Tuning a nanobody against an XRE-family helix-turn-helix domain

An arginine projecting from a helix is the most distinctive residue of this site, with small alanines and a leucine beside it and a polar stretch nearby. The target is the XRE-family helix-turn-helix domain of a DNA-binding transcriptional regulator from Clostridiaceae, and the binder is a nanobody of 118 residues. Every structure and binding effect described here is computed, not measured.

Target sequence: MTIVAKNENLRAARLRSGMSIRMLSKTAGLSTATVSKIENKKSMPNPSTAKKICEALNSDFDNLFEITESGKGV

Starting nanobody: QVQLVQSGGGLVQAGGSLRLSCAASVRGFSIILMGWYRQAPGKQRELVADIFSDGTKNYADSGKGRFTISRDNAKNTVYLQMNRLKPEDTAVYYCHAVLVGPTLKQAWGQGTQVTVSS

Structure prediction before any mutation:
């Protein structure tokens, strides 16, 4: 099973929270590269990373992410 | 090119219900997120609830269990059903949207007063 970001939802949640990618990274305790890659579907977060992003954006998991069985990012 | 038109609101007794509506008029943008914020006198504007275009919802603790957000994507309209209203819910309620098109942008409605008397 693989966690995949809903990239437009993630961007929208970040914008409504008034956060740049840099600010989200600081708040979530993640590197800027990590956050950028996840938002652009270039990396798949582990559960801990996804949780940190959800907490930073005050959003539920199903707002920002979904689980796929095959591990394909498409 | 983006207008958010709010309706509903007003004065209600504690324990009562109100339904807020907000219709978006947009051209060249998709509405990814719609929601409601509120601001009471002397307080900061706070999120009440929002709903993504895929139907997933997010509620602030203050209204959880009492408020229900819903969305009609065909009409670009968001609704907030507020039940078991309390005097603490008294505020100006603002419709909010995040839009994606040539750019990513936000839009706000003009606000509507909700007053809950005891």
């Amino acid at each position: 099973m693989t966690i995949v970001a809903k990239n437009e939802n993630l961007r929208a949640a970040r914008l409504r929270s008034g956060m740049s990618i840099r600010m989200l990274s600081k708040t979530a305790g993640l590197s800027t590269a990590t956050v950028s890659k996840i938002e652009n579907k270039k990396s798949m977060p582990n559960p801990s990373t996804a949780k940190k992003i959800c907490e930073a954006l005050n959003s539920d998991f199903d707002n920002l992410f979904e689980i796929t069985e095959s591990g394909k990012g498409v | 090119q983006v207008q958010l038109v709010q309706s509903g609101g007003g004065l209600v007794q504690a324990g009562g219900s109100l339904r807020l509506s907000c219709a978006a008029s947009v051209r060249g943008f998709s509405i990814i997120l719609m929601g409601w914020y509120r601001q009471a006198p002397g307080k900061q504007r706070e999120l009440v609830a929002d709903i993504f275009s895929d139907g997933t919802k997010n509620y602030a603790d203050s209204g959880k269990g009492r408020f229900t957000i819903s969305r009609d994507n065909a009409k670009n309209t968001v609704y907030l059903q507020m039940n078991r209203l309390k005097p603490e819910d008294t505020a100006v309620y603002y419709c909010h949207a995040v839009l994606v098109g040539p750019t990513l942008k936000q839009a706000w409605g003009q606000g509507t007063q909700v007053t809950v008397s005891s």

Numbering is sequential along each chain and follows no antibody scheme. In the starting model, the nanobody's CDR1 and CDR3 lie against the target helix bearing Glu8, Ala12, Leu15 and Arg16. CDR2 reaches Arg16 too, along with the target's Lys6, Asn9, Asn58, Asp62 and Asn63. Each candidate is made by mutating the running best, initially the starting nanobody, and is compared with it.

Candidate 1 combines Ile32→His in CDR1 with Asp50→Gln and Asn58→Lys in CDR2. Ile32 rests on the target's Glu8 and Ala12, Asp50 forms a salt bridge with its Arg16, and the binder's Asn58 hydrogen-bonds to the backbone of the target's own Asn58. Were the binder to take on all three, the predicted result would be a large loss of binding. No reliable pose emerges. Removing a negative charge and adding a positive one near an arginine looks unfavorable, but the three effects cannot be separated.

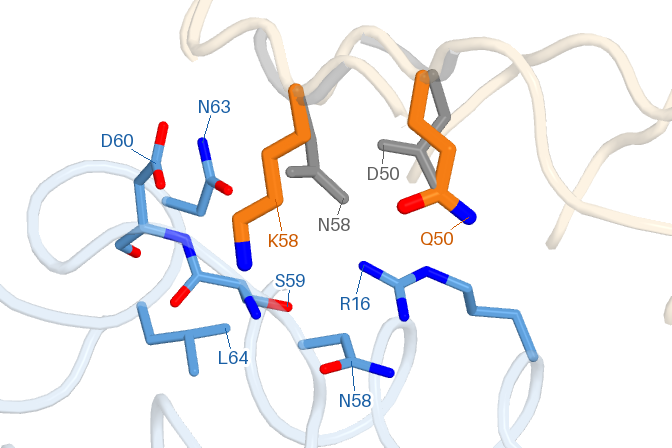
Asn58→Lys and Asp50→Gln, overlaid on the earlier pose, with old side chains in gray, new ones in orange and target residues, including Arg16, Asn58 and Asp60, in blue. The close-ups each come from a single predicted structure, whose polar contacts are dashed; the text counts only contacts that most of the models share.

Candidate 2 carries Ile32→Val, Phe52→Trp and Thr56→Ser. Ile32 covers the target's Glu8 and Ala12, while in CDR2 Phe52 lies against its Asn9 and Asn63, and Thr56 touches its Asp62 and hydrogen-bonds to Asn63. Relative to the running best, the set makes the predicted interaction much weaker. The placement of the nanobody becomes uncertain, so we cannot tell whether the larger ring or either trimmed side chain is responsible.

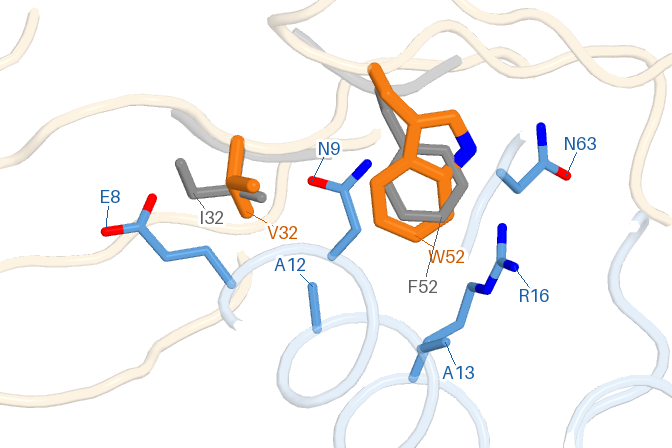
Phe52→Trp and Ile32→Val with the target's Glu8, Asn9, Ala12 and Asn63.

Candidate 3 is Asp50→Leu alone, at the salt bridge to the target's Arg16. Of the two designs, the better predicted binder is the running best, by a wide margin. The variant has no convincing docked position. Leucine is close to aspartate in shape but offers the guanidinium group neither charge nor hydrogen bonds, which probably explains the loss.

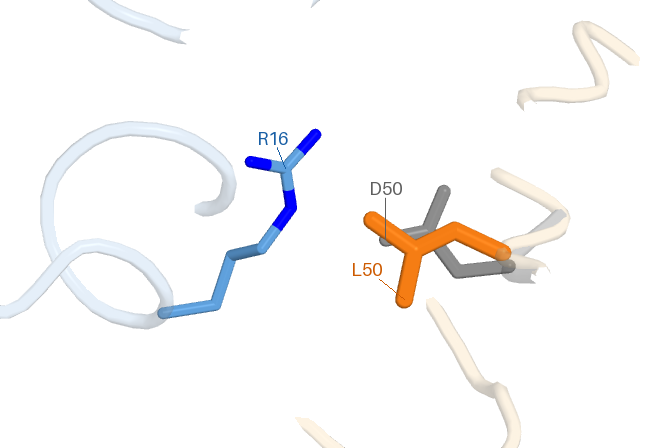
Asp50→Leu beside the target's Arg16, overlaid on the earlier pose.

Candidate 4 puts Asp50→Pro at the same partner of the target's Arg16. With this mutation, the expected result is a severe loss of binding. Again the model settles on no trustworthy complex. Proline cannot pair with arginine, and its constrained backbone may also disturb the start of CDR2.

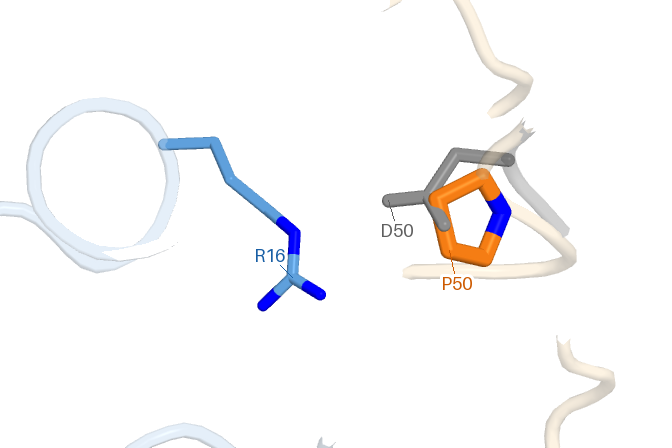
Asp50→Pro beside the target's Arg16, overlaid on the earlier pose.

Candidate 5 joins Ile32→Val to two CDR3 mutations, His96→Gly and Val100→Ile. Ile32 sits on the target's Glu8 and Ala12, whereas His96 only grazes its Arg16 and Val100 only brushes its Glu8. Together the mutations make the predicted interaction stronger, and this becomes the running best, with all three carried forward. Val32 keeps both contacts, Ile100 now packs against Glu8, and Gly96 makes no consistent contact. The longer side chain at 100 or extra room near Arg16 could help, but neither is tested alone.

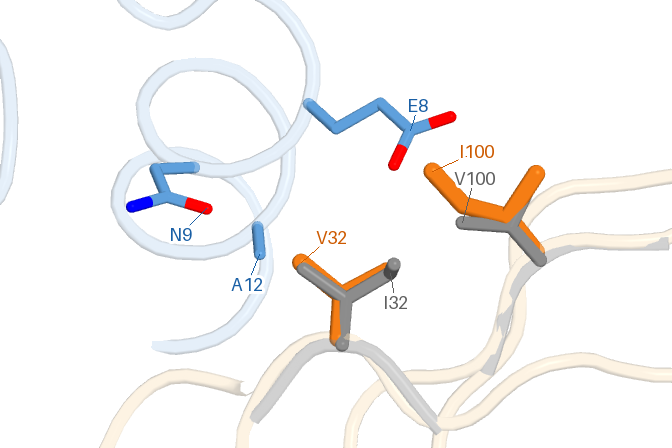
Ile32→Val and Val100→Ile with the target's Glu8, Asn9 and Ala12.

Candidate 6 isolates Phe52→Trp, replacing the ring that lies on the target's Asn9 and Asn63. Between the running best and this variant, the prediction heavily favors the running best. The variant cannot be placed with confidence. I suspect that the space between the two asparagines suits a phenyl ring but not the larger indole. This mutation could by itself account for candidate 2.

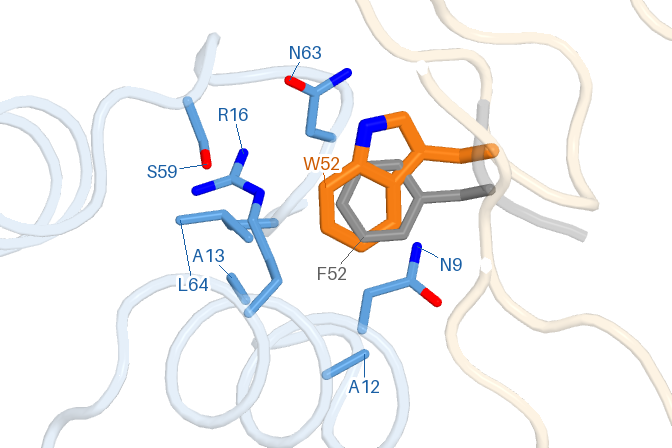
Phe52→Trp among the target's Asn9, Ala13, Arg16 and Asn63.

Candidate 7 brings together Asp50→Gln, Phe52→Tyr and, in CDR3, Leu104→Ala. On the target, Asp50 pairs with Arg16, Phe52 contacts Asn9 and Asn63, and Leu104 leans on Arg11 and Leu15. Should the binder adopt all three, modelled binding would fall sharply. There is no dependable pose to inspect, and with a charge removed, a ring extended and a hydrophobic side chain shortened, any of them could contribute.

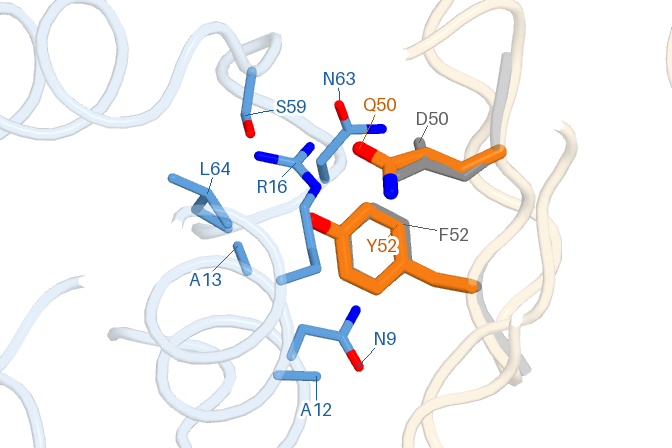
Phe52→Tyr and Asp50→Gln near the target's Asn9, Arg16 and Asn63, overlaid on the earlier pose.

Candidate 8 takes Asp50→Gln on its own, exchanging the carboxylate that meets the target's Arg16 for an amide. Compared with the running best, the computed interaction is far weaker, and the docking is unresolved. Glutamine can still accept hydrogen bonds, so polarity alone seems insufficient. Taken with leucine and proline, this points to a need for the negative charge.

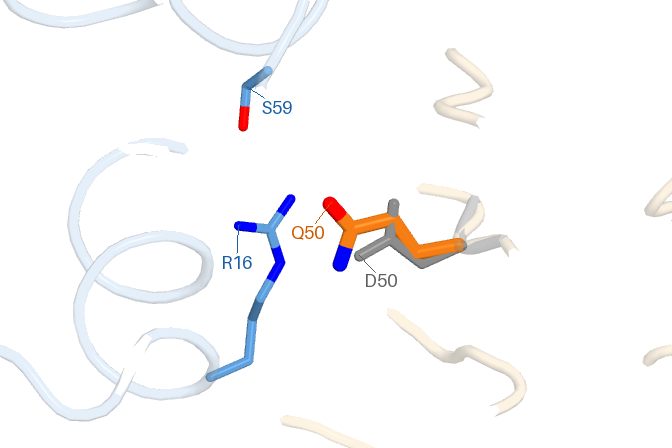
Asp50→Gln with the target's Arg16 and Ser59, overlaid on the earlier pose.

Candidate 9 is Phe52→Tyr, adding a hydroxyl to the ring against the target's Asn9 and Asn63. Of the pair, the running best is predicted to bind much better. Even this small addition leaves no well-defined complex. As with tryptophan, crowding is a plausible cause, and burying a hydroxyl without a partner would add to the cost.

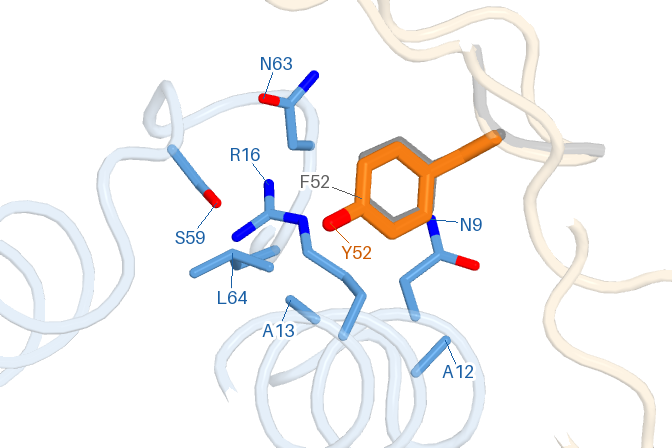
Phe52→Tyr among the target's Asn9, Ala13 and Asn63, overlaid on the earlier pose.

Candidate 10 makes Leu104→Trp, where the leucine rests on the target's Arg11 and Leu15. If the binder takes this on, the predicted result is an improvement in binding, and the variant becomes the running best. Trp104 spans the target's Glu8, Arg11, Ala12 and Leu15. The binder's Gln106 gains a hydrogen bond to the backbone of Leu15, while its Ile100 loses contact with Glu8. A broad indole probably suits this helix face because it can lie over the small alanine and reach the aliphatic parts of the longer side chains around it.

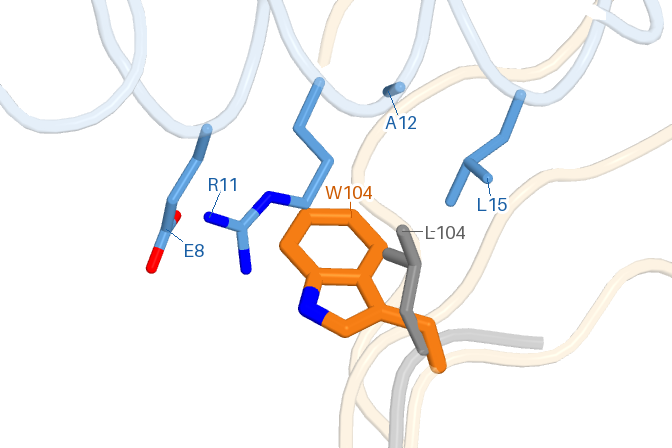
Leu104→Trp with the target's Glu8, Arg11, Ala12 and Leu15.

Candidate 11 tries Asp50→Pro with Trp104 in place, Asp50 still being paired with the target's Arg16. Relative to the running best, the mutation makes the expected interaction much weaker. No credible pose is found, so the added CDR3 packing apparently cannot compensate for losing the aspartate to proline.

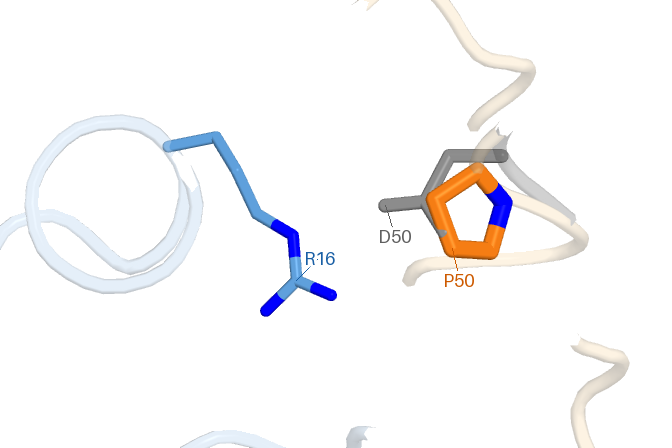
Asp50→Pro facing the target's Arg16, overlaid on the earlier pose.

Candidate 12 is Leu33→Ser in CDR1, where the leucine packs against the target's Ala12 and Arg16. Of the two, the better binder in the prediction is the running best. Ser33 makes only glancing contact with Ala12 and no longer packs against Arg16. A short polar side chain presumably leaves uncovered the alanine methyl and the arginine's aliphatic stem.

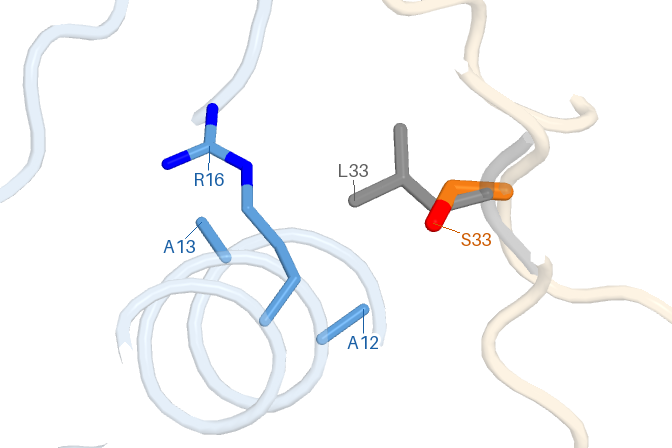
Leu33→Ser with the target's Ala12, Ala13 and Arg16.

Candidate 13 combines Lys57→Arg, Val98→Leu and Trp104→Tyr. Lys57 in CDR2 makes a backbone hydrogen bond to the target's Asn63, Val98 in CDR3 contacts its Ala12, Leu15 and Arg16, and Trp104 covers the patch from Glu8 to Leu15. Were all three adopted, predicted binding would drop steeply. Arg57 keeps the backbone bond, but Leu98 loses Arg16 and Tyr104 holds only Arg11 and Leu15. The binder's Asn58 gains contact with the target's Ser59 and a hydrogen bond to its Asp60 backbone. Meanwhile the binder's Val32 leaves Ala12, Thr56 stops packing on Asp62, and Gln106 loses its hydrogen bond. This suggests a shifted, poorer fit that cannot be assigned to one mutation.

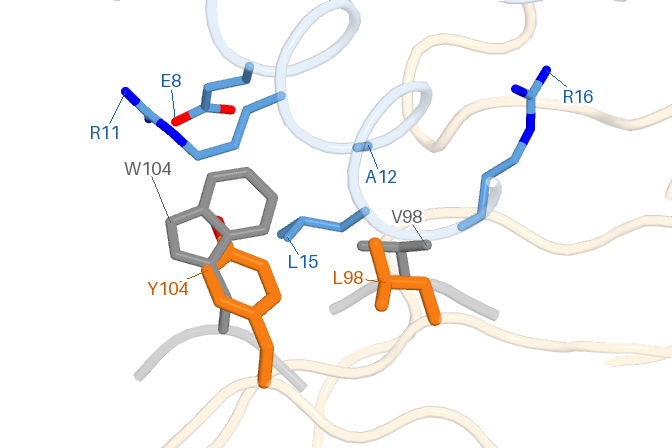
Trp104→Tyr and Val98→Leu with the target's Glu8, Arg11, Ala12, Leu15 and Arg16.

Candidate 14 carries Phe52→Leu, Trp104→Phe and Gln106→Trp. In the running best, Phe52 touches the target's Asn9, Ala13 and Asn63, Trp104 lies across its helix, and Gln106 in CDR3 both packs against its Leu15 and bonds to that residue's backbone. Against the running best, these mutations make the modelled interaction far weaker. With no secure pose, the cause stays open, as all three alter established contacts.

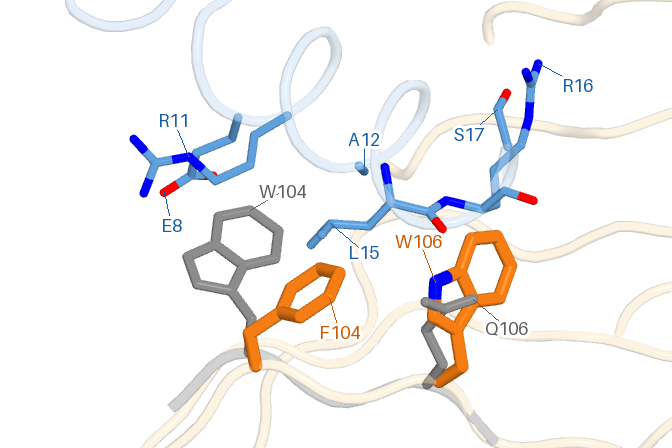
Trp104→Phe and Gln106→Trp near the target's Arg11, Leu15 and Arg16, overlaid on the earlier pose.

Candidate 15 has Phe52→Gln, Thr56→Asn and Trp104→Tyr. Phe52 and Thr56 flank the target's Asn63, with Thr56 also touching its Asp62, and Trp104 covers its Glu8, Arg11, Ala12 and Leu15. Between the two designs, the running best is the better predicted binder by far. The variant's position is undetermined. Losing aromatic surface in both CDR2 and CDR3 is a reasonable guess at the cause, though Asn56 may share the blame.

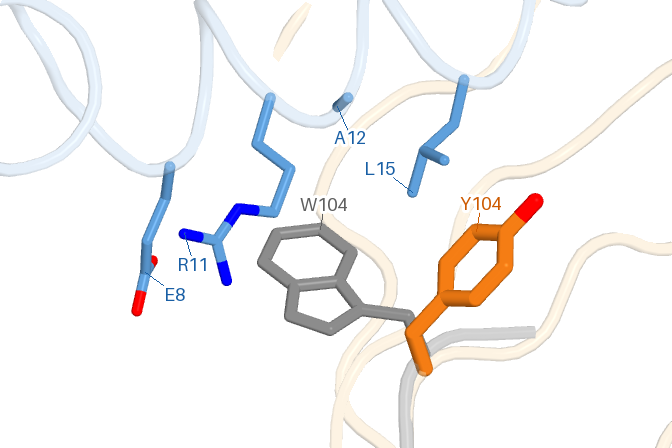
Trp104→Tyr by the target's Glu8, Arg11, Ala12 and Leu15, overlaid on the earlier pose.

Candidate 16 is Gln106→Tyr, replacing the residue that packs against the target's Leu15 and hydrogen-bonds to its backbone. With this mutation, the computed result is a loss of binding. Tyr106 lies against the target's Arg16 instead and gives up both Leu15 interactions. The flexible amide seems able to reach a backbone partner that the rigid phenol cannot, and the new contact evidently does not make up for it.

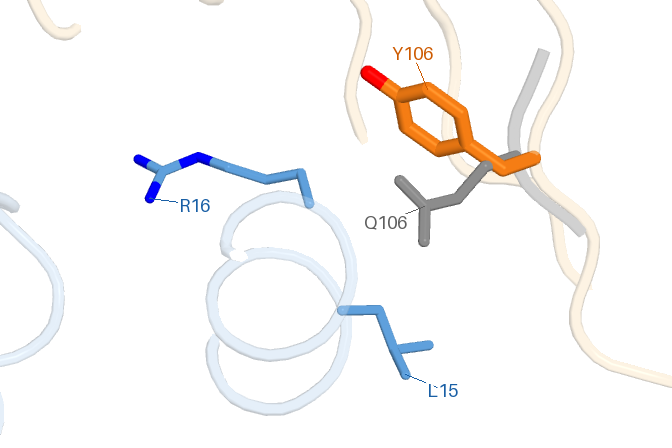
Gln106→Tyr with the target's Leu15 and Arg16.

Candidate 17 combines Thr56→Ser, Lys57→Thr and Trp104→Leu. Thr56 and Lys57 both hydrogen-bond to the target's Asn63, Thr56 also touches its Asp62, and Trp104 spans its helix face. Relative to the running best, the combination makes the predicted interaction much weaker. Both bonds to Asn63 survive, but Ser56 loses Asp62 and Leu104 reaches only Leu15. The binder's Ile100 returns to the target's Glu8, and Gln106 loses its backbone bond. This largely undoes the changes seen in candidate 10, although the CDR2 mutations may also contribute.

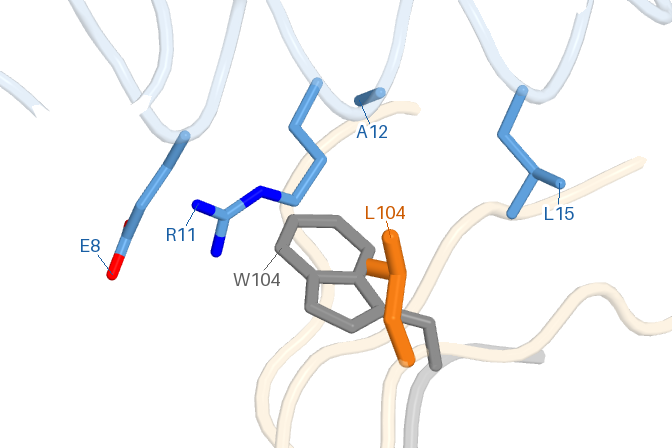
Trp104→Leu with the target's Glu8, Arg11, Ala12 and Leu15.

Candidate 18 is Trp104→Pro alone, removing the indole from the target's Glu8, Arg11, Ala12 and Leu15. Of the two, the running best is expected to bind far better. Pro104 retains only Leu15. Its compact ring cannot cover the same surface and may also constrain CDR3, which supports the idea that breadth matters here.

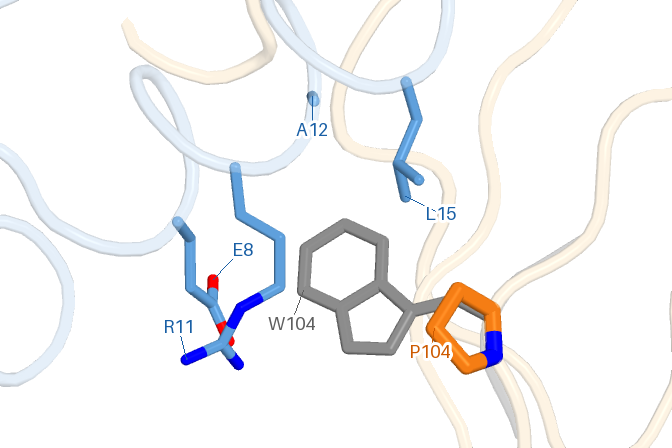
Trp104→Pro with the target's Glu8, Arg11, Ala12 and Leu15.

The best design overall is candidate 10, carrying Ile32→Val, His96→Gly, Val100→Ile and Leu104→Trp. It is predicted to bind far better than the starting nanobody, with a confidently modelled interface.

Final nanobody: QVQLVQSGGGLVQAGGSLRLSCAASVRGFSIVLMGWYRQAPGKQRELVADIFSDGTKNYADSGKGRFTISRDNAKNTVYLQMNRLKPEDTAVYYCGAVLIGPTWKQAWGQGTQVTVSS

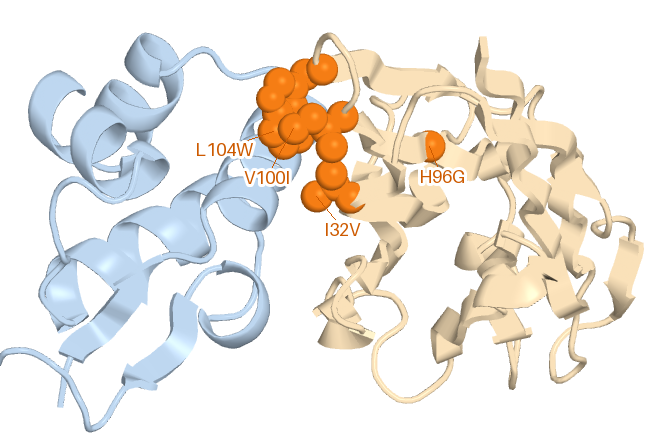
The whole final complex, with the target in pale blue, the binder in pale orange and side chains that differ from the start as orange spheres.

For this target, the predictions favor a binder with aspartate at 50 to pair with the target's Arg16, and phenylalanine at 52 against its Asn9, Ala13 and Asn63. They favor hydrophobic cover of the target's helix around Ala12 and Leu15, from the binder's Val32, Leu33, Val98 and especially a broad tryptophan at 104. Glutamine at 106 adds a hydrogen bond to the target's Leu15 backbone.

The binder's Asp54, Thr56, Lys57 and Asn58 complete the polar edge, meeting the target's Lys6 and Asn9, its Asn63 and its Asn58 backbone, though none is tested individually. The predictions argue against an uncharged residue at 50, a ring larger than phenyl at 52, a small polar residue at 33, a smaller side chain at 104, and tyrosine in place of the amide at 106.